Target, an N-acetyltransferase domain-containing protein (possibly just one domain of it): MCAYACKGHIPPLESPRLRLRKMETGDAATMFACWSDPEVHRYMNLTGMSGREDAEDMIELLNELAKTEDALRWGIELKENGKLIGSCGFNYWQTKGAYKAEIGYELAKSYWRKGYMSEALRLILSFGYGTIRLNRMEALVDPRNTGSQALLSSMGWTQEGLLRQVQHTSTGFKDMLMYSLLHEEWLRLEAKRNAVSV

Starting minibinder, 67 residues: MSKKKKKKKKAAKEFRKLLKKLQKKLKNGEPISWGELLQLFKLFKELNEGYREDFMKIYNQLFGYIF

This is the structural model for those sequences.
Amino acid sequence: MCAYACKGHIPPLESPRLRLRKMETGDAATMFACWSDPEVHRYMNLTGMSGREDAEDMIELLNELAKTEDALRWGIELKENGKLIGSCGFNYWQTKGAYKAEIGYELAKSYWRKGYMSEALRLILSFGYGTIRLNRMEALVDPRNTGSQALLSSMGWTQEGLLRQVQHTSTGFKDMLMYSLLHEEWLRLEAKRNAVSV
Amino acid sequence: MSKKKKKKKKAAKEFRKLLKKLQKKLKNGEPISWGELLQLFKLFKELNEGYREDFMKIYNQLFGYIF
């Protein structure tokens, strides 16, 4: 059973400053600049991109994975200038058993620490809990990635613990911090945010 | 053997060869390039869904980790 009737369609999501949308081949130059930045891909087990053509192919790959519901990745567009500033989405999800997804995200360095990623993640959390009907969101974070740790903590995620040597990389076995957010916790956080506006 | 069937058999051989190479790299902690991942994807697209699980195992180990 399809979780949200994807069928070659990545549903747009909007916030005051952002539009989350399907990436297009015309976005390749912008995404190449983002994905080839060593600061952005530091914690990935990949080497840098060799050219814009790789970004075009990656956009095609991500869109194909959405058609089969294997993964779902939105480009993050800044409304003020129509420019992509990063991407975010679900690396996978389960609609049986634990009803969970793992999130992934990156943002071009010049847009860090301006609240853009938390704004984008709230959109995909709302989608995952409301439309896909998930119960648990997970994120694996490198212990050295203090930026991502601060982001998730500020959004009310729970650091569950250190998964020892869960990943083998070019520099050896790596520990990863498990972060989670439950649907009930998200509902309480959103209710609190809305109550403050009154 | 038809031209289409012969091309698919060649692509399957190339996919399995590249897959084994990349699996060995991951086992040894060696970095994988974007080009290698995308080459595996291009080969997978020429094949049936029977190769999807093998591709997704490689993809899930590489892309989507939080930066």

The site centred on a target helix with hydrophobic M58, L61 and L65 beside acidic D54, D57, E60 and E64, which the binder covered with its helices 2 and 3. The binder's first loop, between helices 1 and 2, met target loops around T47 and S170, and its tail reached a target strand at Y105. All structures and changes in binding described here were predicted, and none was measured.

Each mutant was compared with the parent sequence, meaning the best design up to that point.

### Mutant 1

W34→A with K45→D, both in helix 2, ranked level with the start and was not kept. The tryptophan had lain against target L46, G48, M49 and M58, whereas alanine met D57 and M58 in a shifted pose. Position 45 lost its salt bridge to target E60. New packing on target L61 and L65 may have offset these losses.

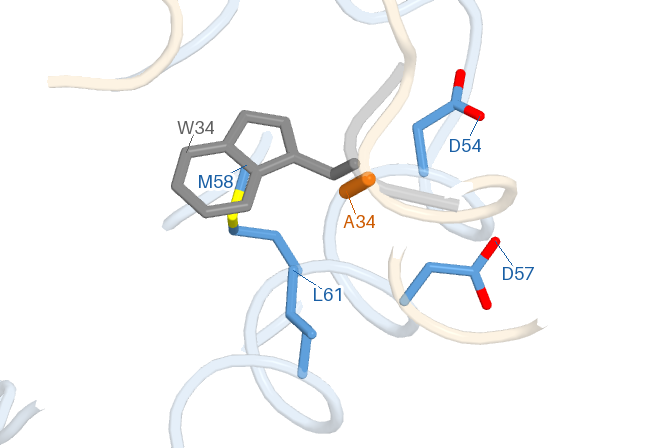
W34→A near target D54, D57, M58 and L61, with the old binder overlaid on the new pose (old side chain gray, new orange, target blue). In every panel, a dashed line is a polar contact in that particular model; the description keeps to bonds found in a majority of the models.

### Mutant 2

N60→Y in helix 3 and F67→Q in the tail ranked higher, giving a new parent sequence. Asparagine had only grazed target N91, while tyrosine packed against Y92 and hydrogen-bonded to the D70 backbone. Glutamine gave up the phenylalanine's packing around target Y105 and W112. That suggests the tyrosine supplied the gain, although neither mutation was tried alone.

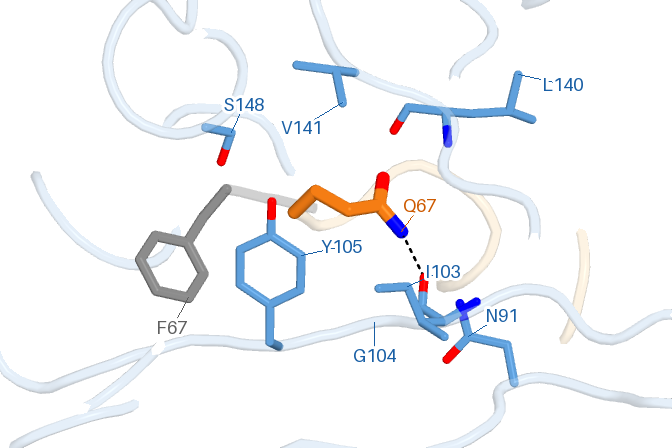
F67→Q near target G104, Y105, L140 and V141.

### Mutant 3

Combining F41→L and K42→G in helix 2 lowered the rank. Leucine kept target L61 and E64 but no longer reached E60, and glycine removed the salt bridge to target D57. The binder shifted and lost backbone bonds to target T47, H168 and S170. Glycine may also have loosened the helix.

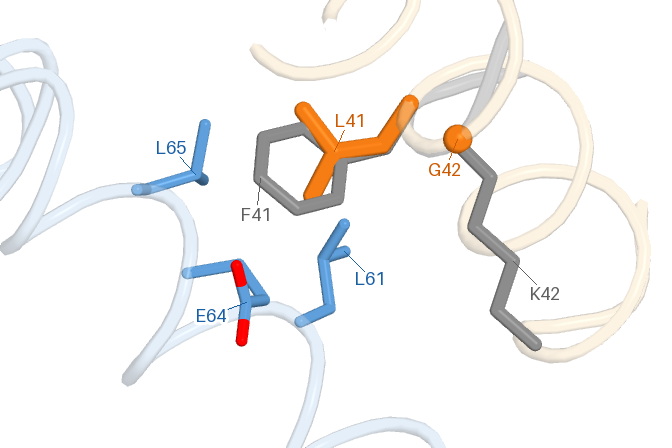
F41→L and K42→G near target L61, E64 and L65, with the old binder overlaid.

### Mutant 4

P31→H, alone in the first loop, ranked lower. Proline had rested on target T47. Histidine leaned on target S170 instead, and binder G29 lost its backbone bond to that serine. The rigid proline probably held the loop in a shape suited to this bond.

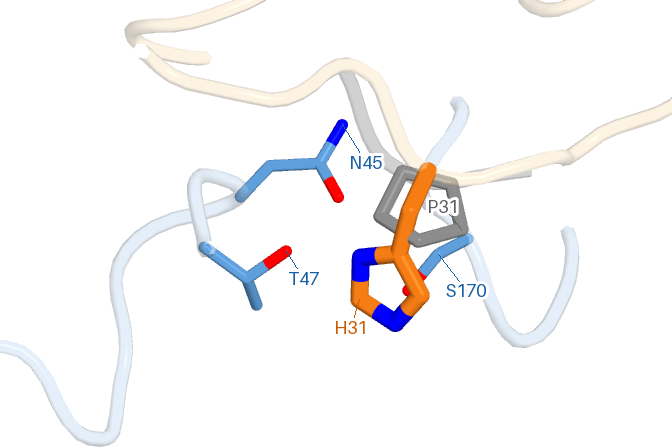
P31→H beside target N45, T47 and S170.

### Mutant 5

Q61→S in helix 3 and Y65→S in the tail left the rank about unchanged and were dropped. Position 61 had hardly engaged the target. At 65, packing against target L140, Q167 and M176 gave way to a hydrogen bond with Q167, so the aromatic ring appeared dispensable.

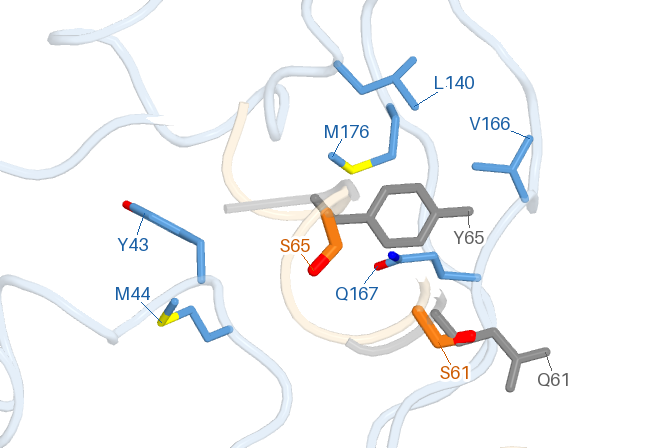
Q61→S and Y65→S near target L140, Q167 and M176.

### Mutant 6

L26→M in helix 1, E30→Y in the first loop and F41→P in helix 2 ranked far lower. The first two lost only marginal contacts. Proline retained target L61 but not E60 or E64. Because it cannot donate a helical backbone hydrogen bond, it was the likeliest cause.

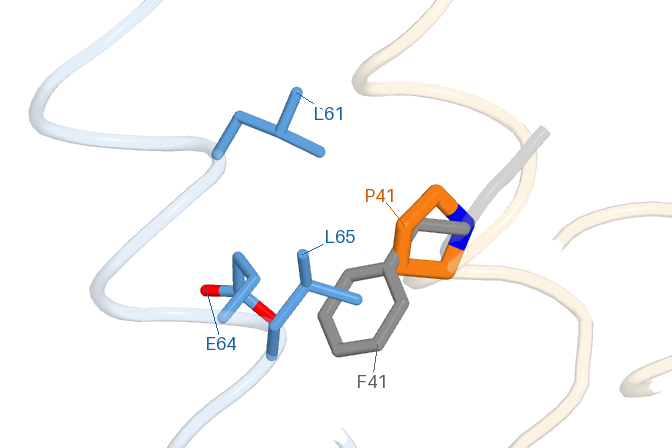
F41→P facing target L61, E64 and L65, with the old binder overlaid.

### Mutant 7

The loop mutations E30→A, I32→Q and Y65→D together ranked lower. Position 30 had little contact to lose, and Q32 still touched target L46 and bonded to T47. Aspartate lost the tyrosine's contacts, and binder F63 came off target M44. Since serine had been tolerated at 65, the added charge or the more polar residue at 32 seemed likelier causes than the missing ring.

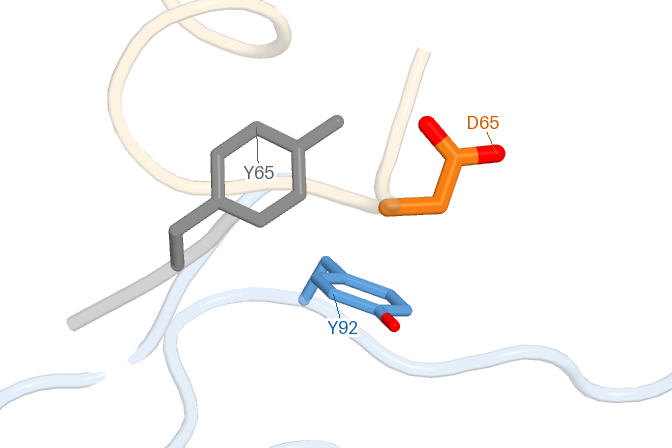
Y65→D with target Y92, with the old binder overlaid.

### Mutant 8

G29→S, L38→Y and F55→Y ranked below the parent sequence. Serine touched target S170 without the backbone bond that glycine had made. In helix 2, Y38 traded target D54 and M58 for a hydrogen bond to E60, while Y55 in helix 3 stayed on target L61. Either the lost loop bond or the extra bulk at 38 could have been responsible.

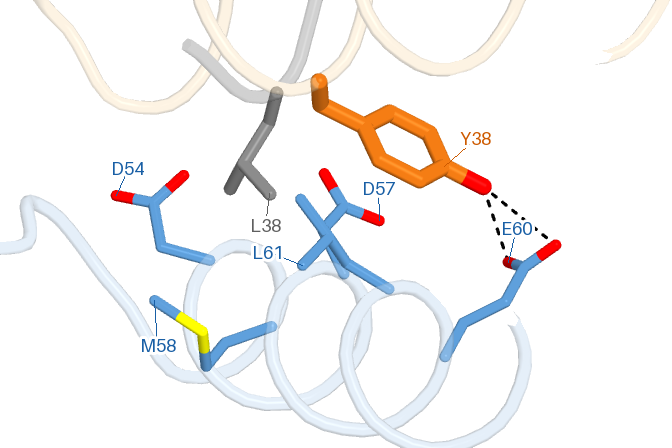
L38→Y among target D54, D57, M58 and E60.

### Mutant 9

G64→T with Y65→G ranked higher, and both were carried forward. These tail residues only brushed the target near E102, and the tyrosine's packing on target L140, Q167 and M176 disappeared. Binder K45 gained packing on target E60, but the contacts did not really explain the improvement.

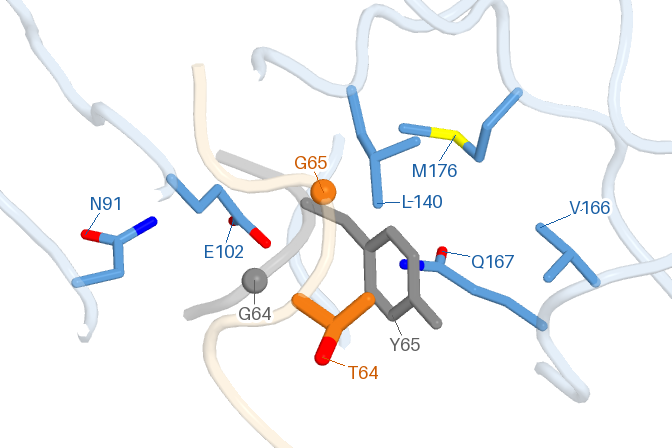
G64→T and Y65→G near target E102, L140, Q167 and M176.

### Mutant 10

On its own, L37→F in helix 2 ranked higher and joined the parent sequence. Leucine had made no lasting contact, whereas phenylalanine reached target L61. The larger ring presumably covered more of this hydrophobic patch, outweighing the contact lost between binder F41 and target E64.

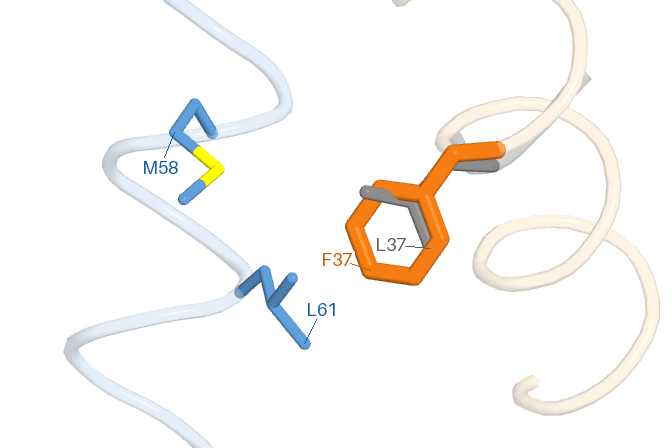
L37→F beside target M58 and L61.

### Mutant 11

S33→T made no real difference to the rank and was not adopted. Both residues only skimmed target L46 and T47 from the first loop, so the extra methyl apparently had little to pack against.

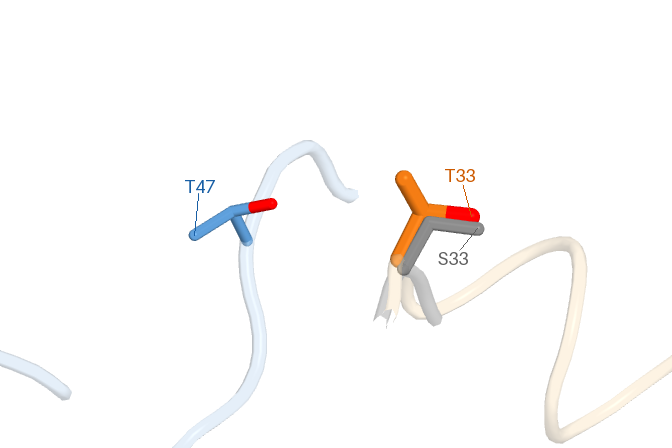
S33→T next to target T47.

### Mutant 12

With G29→Q and I32→W in the first loop, the design ranked far lower. Glutamine met target F173 instead of bonding to S170. Tryptophan lost the isoleucine's packing on target L46 and its backbone bond to T47, and binder K27 let go of target H168. The larger side chains probably kept the loop from lying close enough for backbone pairing.

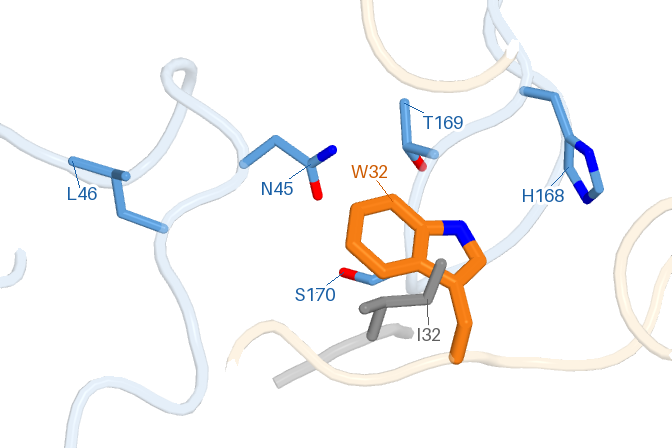
I32→W near target N45, L46, H168 and S170.

### Mutant 13

R52→W in helix 3 ranked about the same, so arginine stayed. It had formed a salt bridge with target D70 and a hydrogen bond with T68. Tryptophan lay against target E64, L65 and T68 and hydrogen-bonded to D70, apparently an even trade of charge pairing for packing.

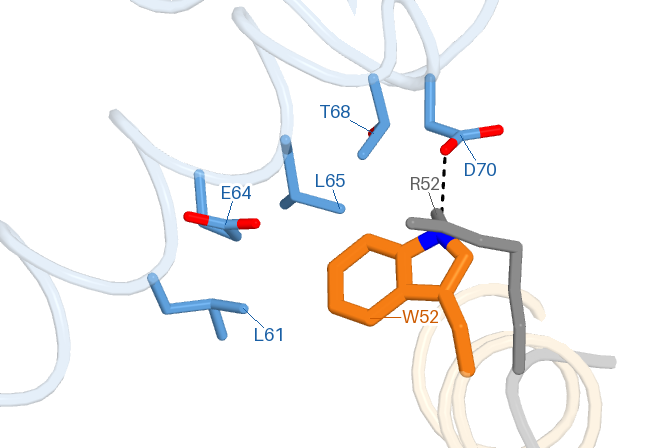
R52→W among target E64, L65, T68 and D70.

### Mutant 14

W34→A, M56→L and I66→W ranked higher and became the parent sequence. In the tail, I66 had been making no stable contact. W66 settled against target M44, R73, G104 and Y105, bonding to the Y105 backbone and to E106. A34 covered less than the tryptophan had but kept target L46, M49 and a bond to T47. In helix 3, L56 kept target D70 and lost L65.

A large ring able to donate a hydrogen bond plausibly suited the partly polar surface around target Y105, though no mutant isolated I66→W.

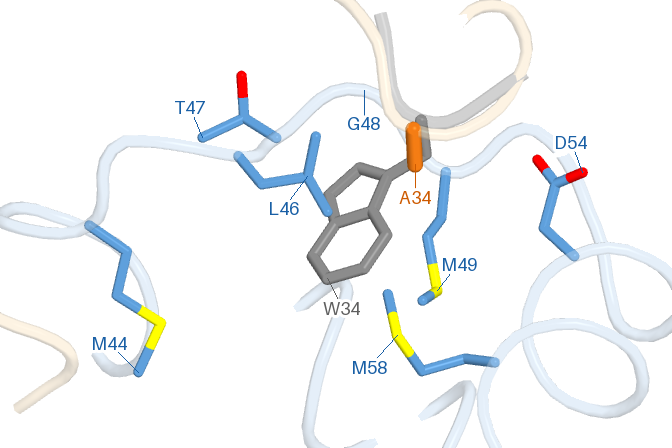
W34→A near target L46, T47, M49 and M58.

### Mutant 15

Pairing S33→T with T64→R gave an essentially equal rank, and neither was kept. Position 33 again stayed peripheral. Arginine exchanged the threonine's bonds to target N45 and E102 for packing on L140. Binder W66 lost contacts around target Y105 but picked up target W35 and L62, which may have compensated.

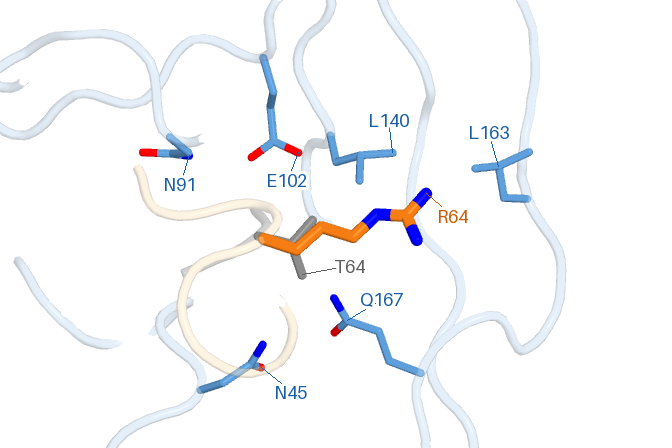
T64→R near target N45, E102 and L140.

### Mutant 16

E46→A in helix 2 ranked alongside the parent sequence and was set aside. Neither side chain held a contact with the target, consistent with a position outside the interface.

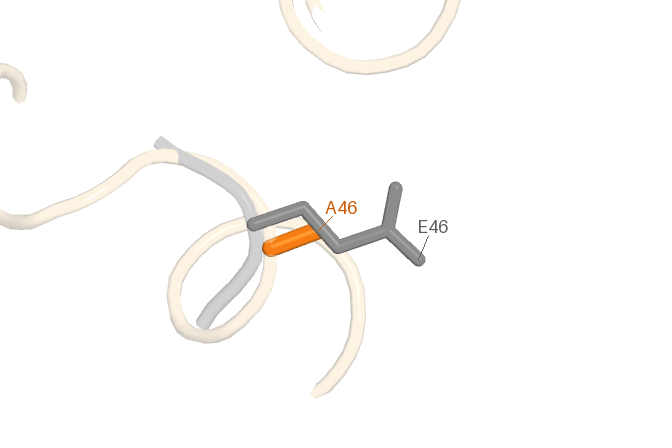
E46→A, with no target residue close enough to draw.

### Mutant 17

G29→L plus R52→G ranked lower. L29 reached target H168 and F173 but lost the backbone bond to S170. G52 gave up the salt bridge to target D70, and the one between binder K42 and target D57 also went. A disturbed loop, lost charge pairing and glycine in helix 3 may all have contributed.

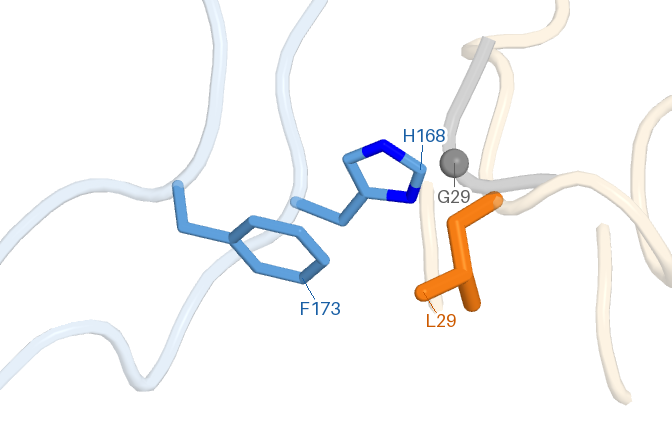
G29→L near target H168 and F173, with the old binder overlaid.

### The best design and what the target favored

Mutant 14 was the best overall: MSKKKKKKKKAAKEFRKLLKKLQKKLKNGEPISAGEFLQLFKLFKELNEGYREDFLKIYYQLFTGWQ

It carried W34→A, L37→F, M56→L, N60→Y, G64→T, Y65→G, I66→W and F67→Q. It ranked far higher than the start in predicted binding, with a confidently modelled interface.

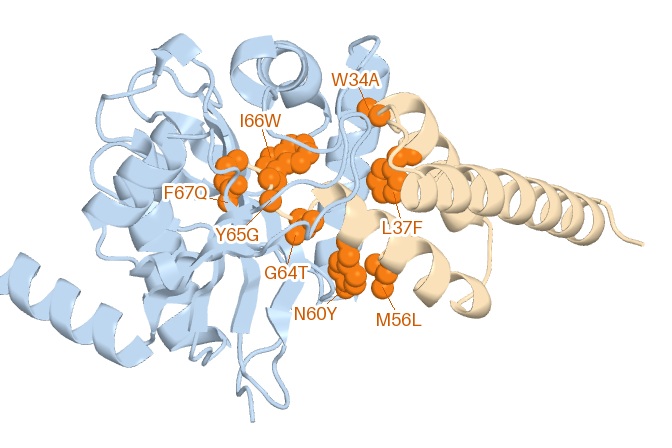
The final complex, with the target pale blue, the binder pale orange and the mutated side chains as orange spheres.

The predictions favored hydrophobic cover over target L46, M58, L61 and L65, supplied by binder F37, F41, F55, Y59, L62 and F63. Of these, only F37 was shown to help on its own. Around that core, positively charged K42, K45 and R52 paired with target E53, D57, E60 and D70, although tryptophan served about as well at 52.

Toward the binder's C-terminus, the higher-ranked designs placed tyrosine at 60 against target Y92 and tryptophan at 66 near target Y105, with small or polar residues at 64, 65 and 67. Large aromatics were not required at 34, 65 or 67.

In the first loop, the predictions favored keeping G29, P31 and I32, along with the backbone bonds from this region to target T47, H168 and S170. Every mutant that lost the bond between binder G29 and target S170 ranked lower. The changes to avoid, judging mostly from combined mutations, were larger side chains at 29, 31 and 32, and proline or glycine in place of helical residues that contact the target.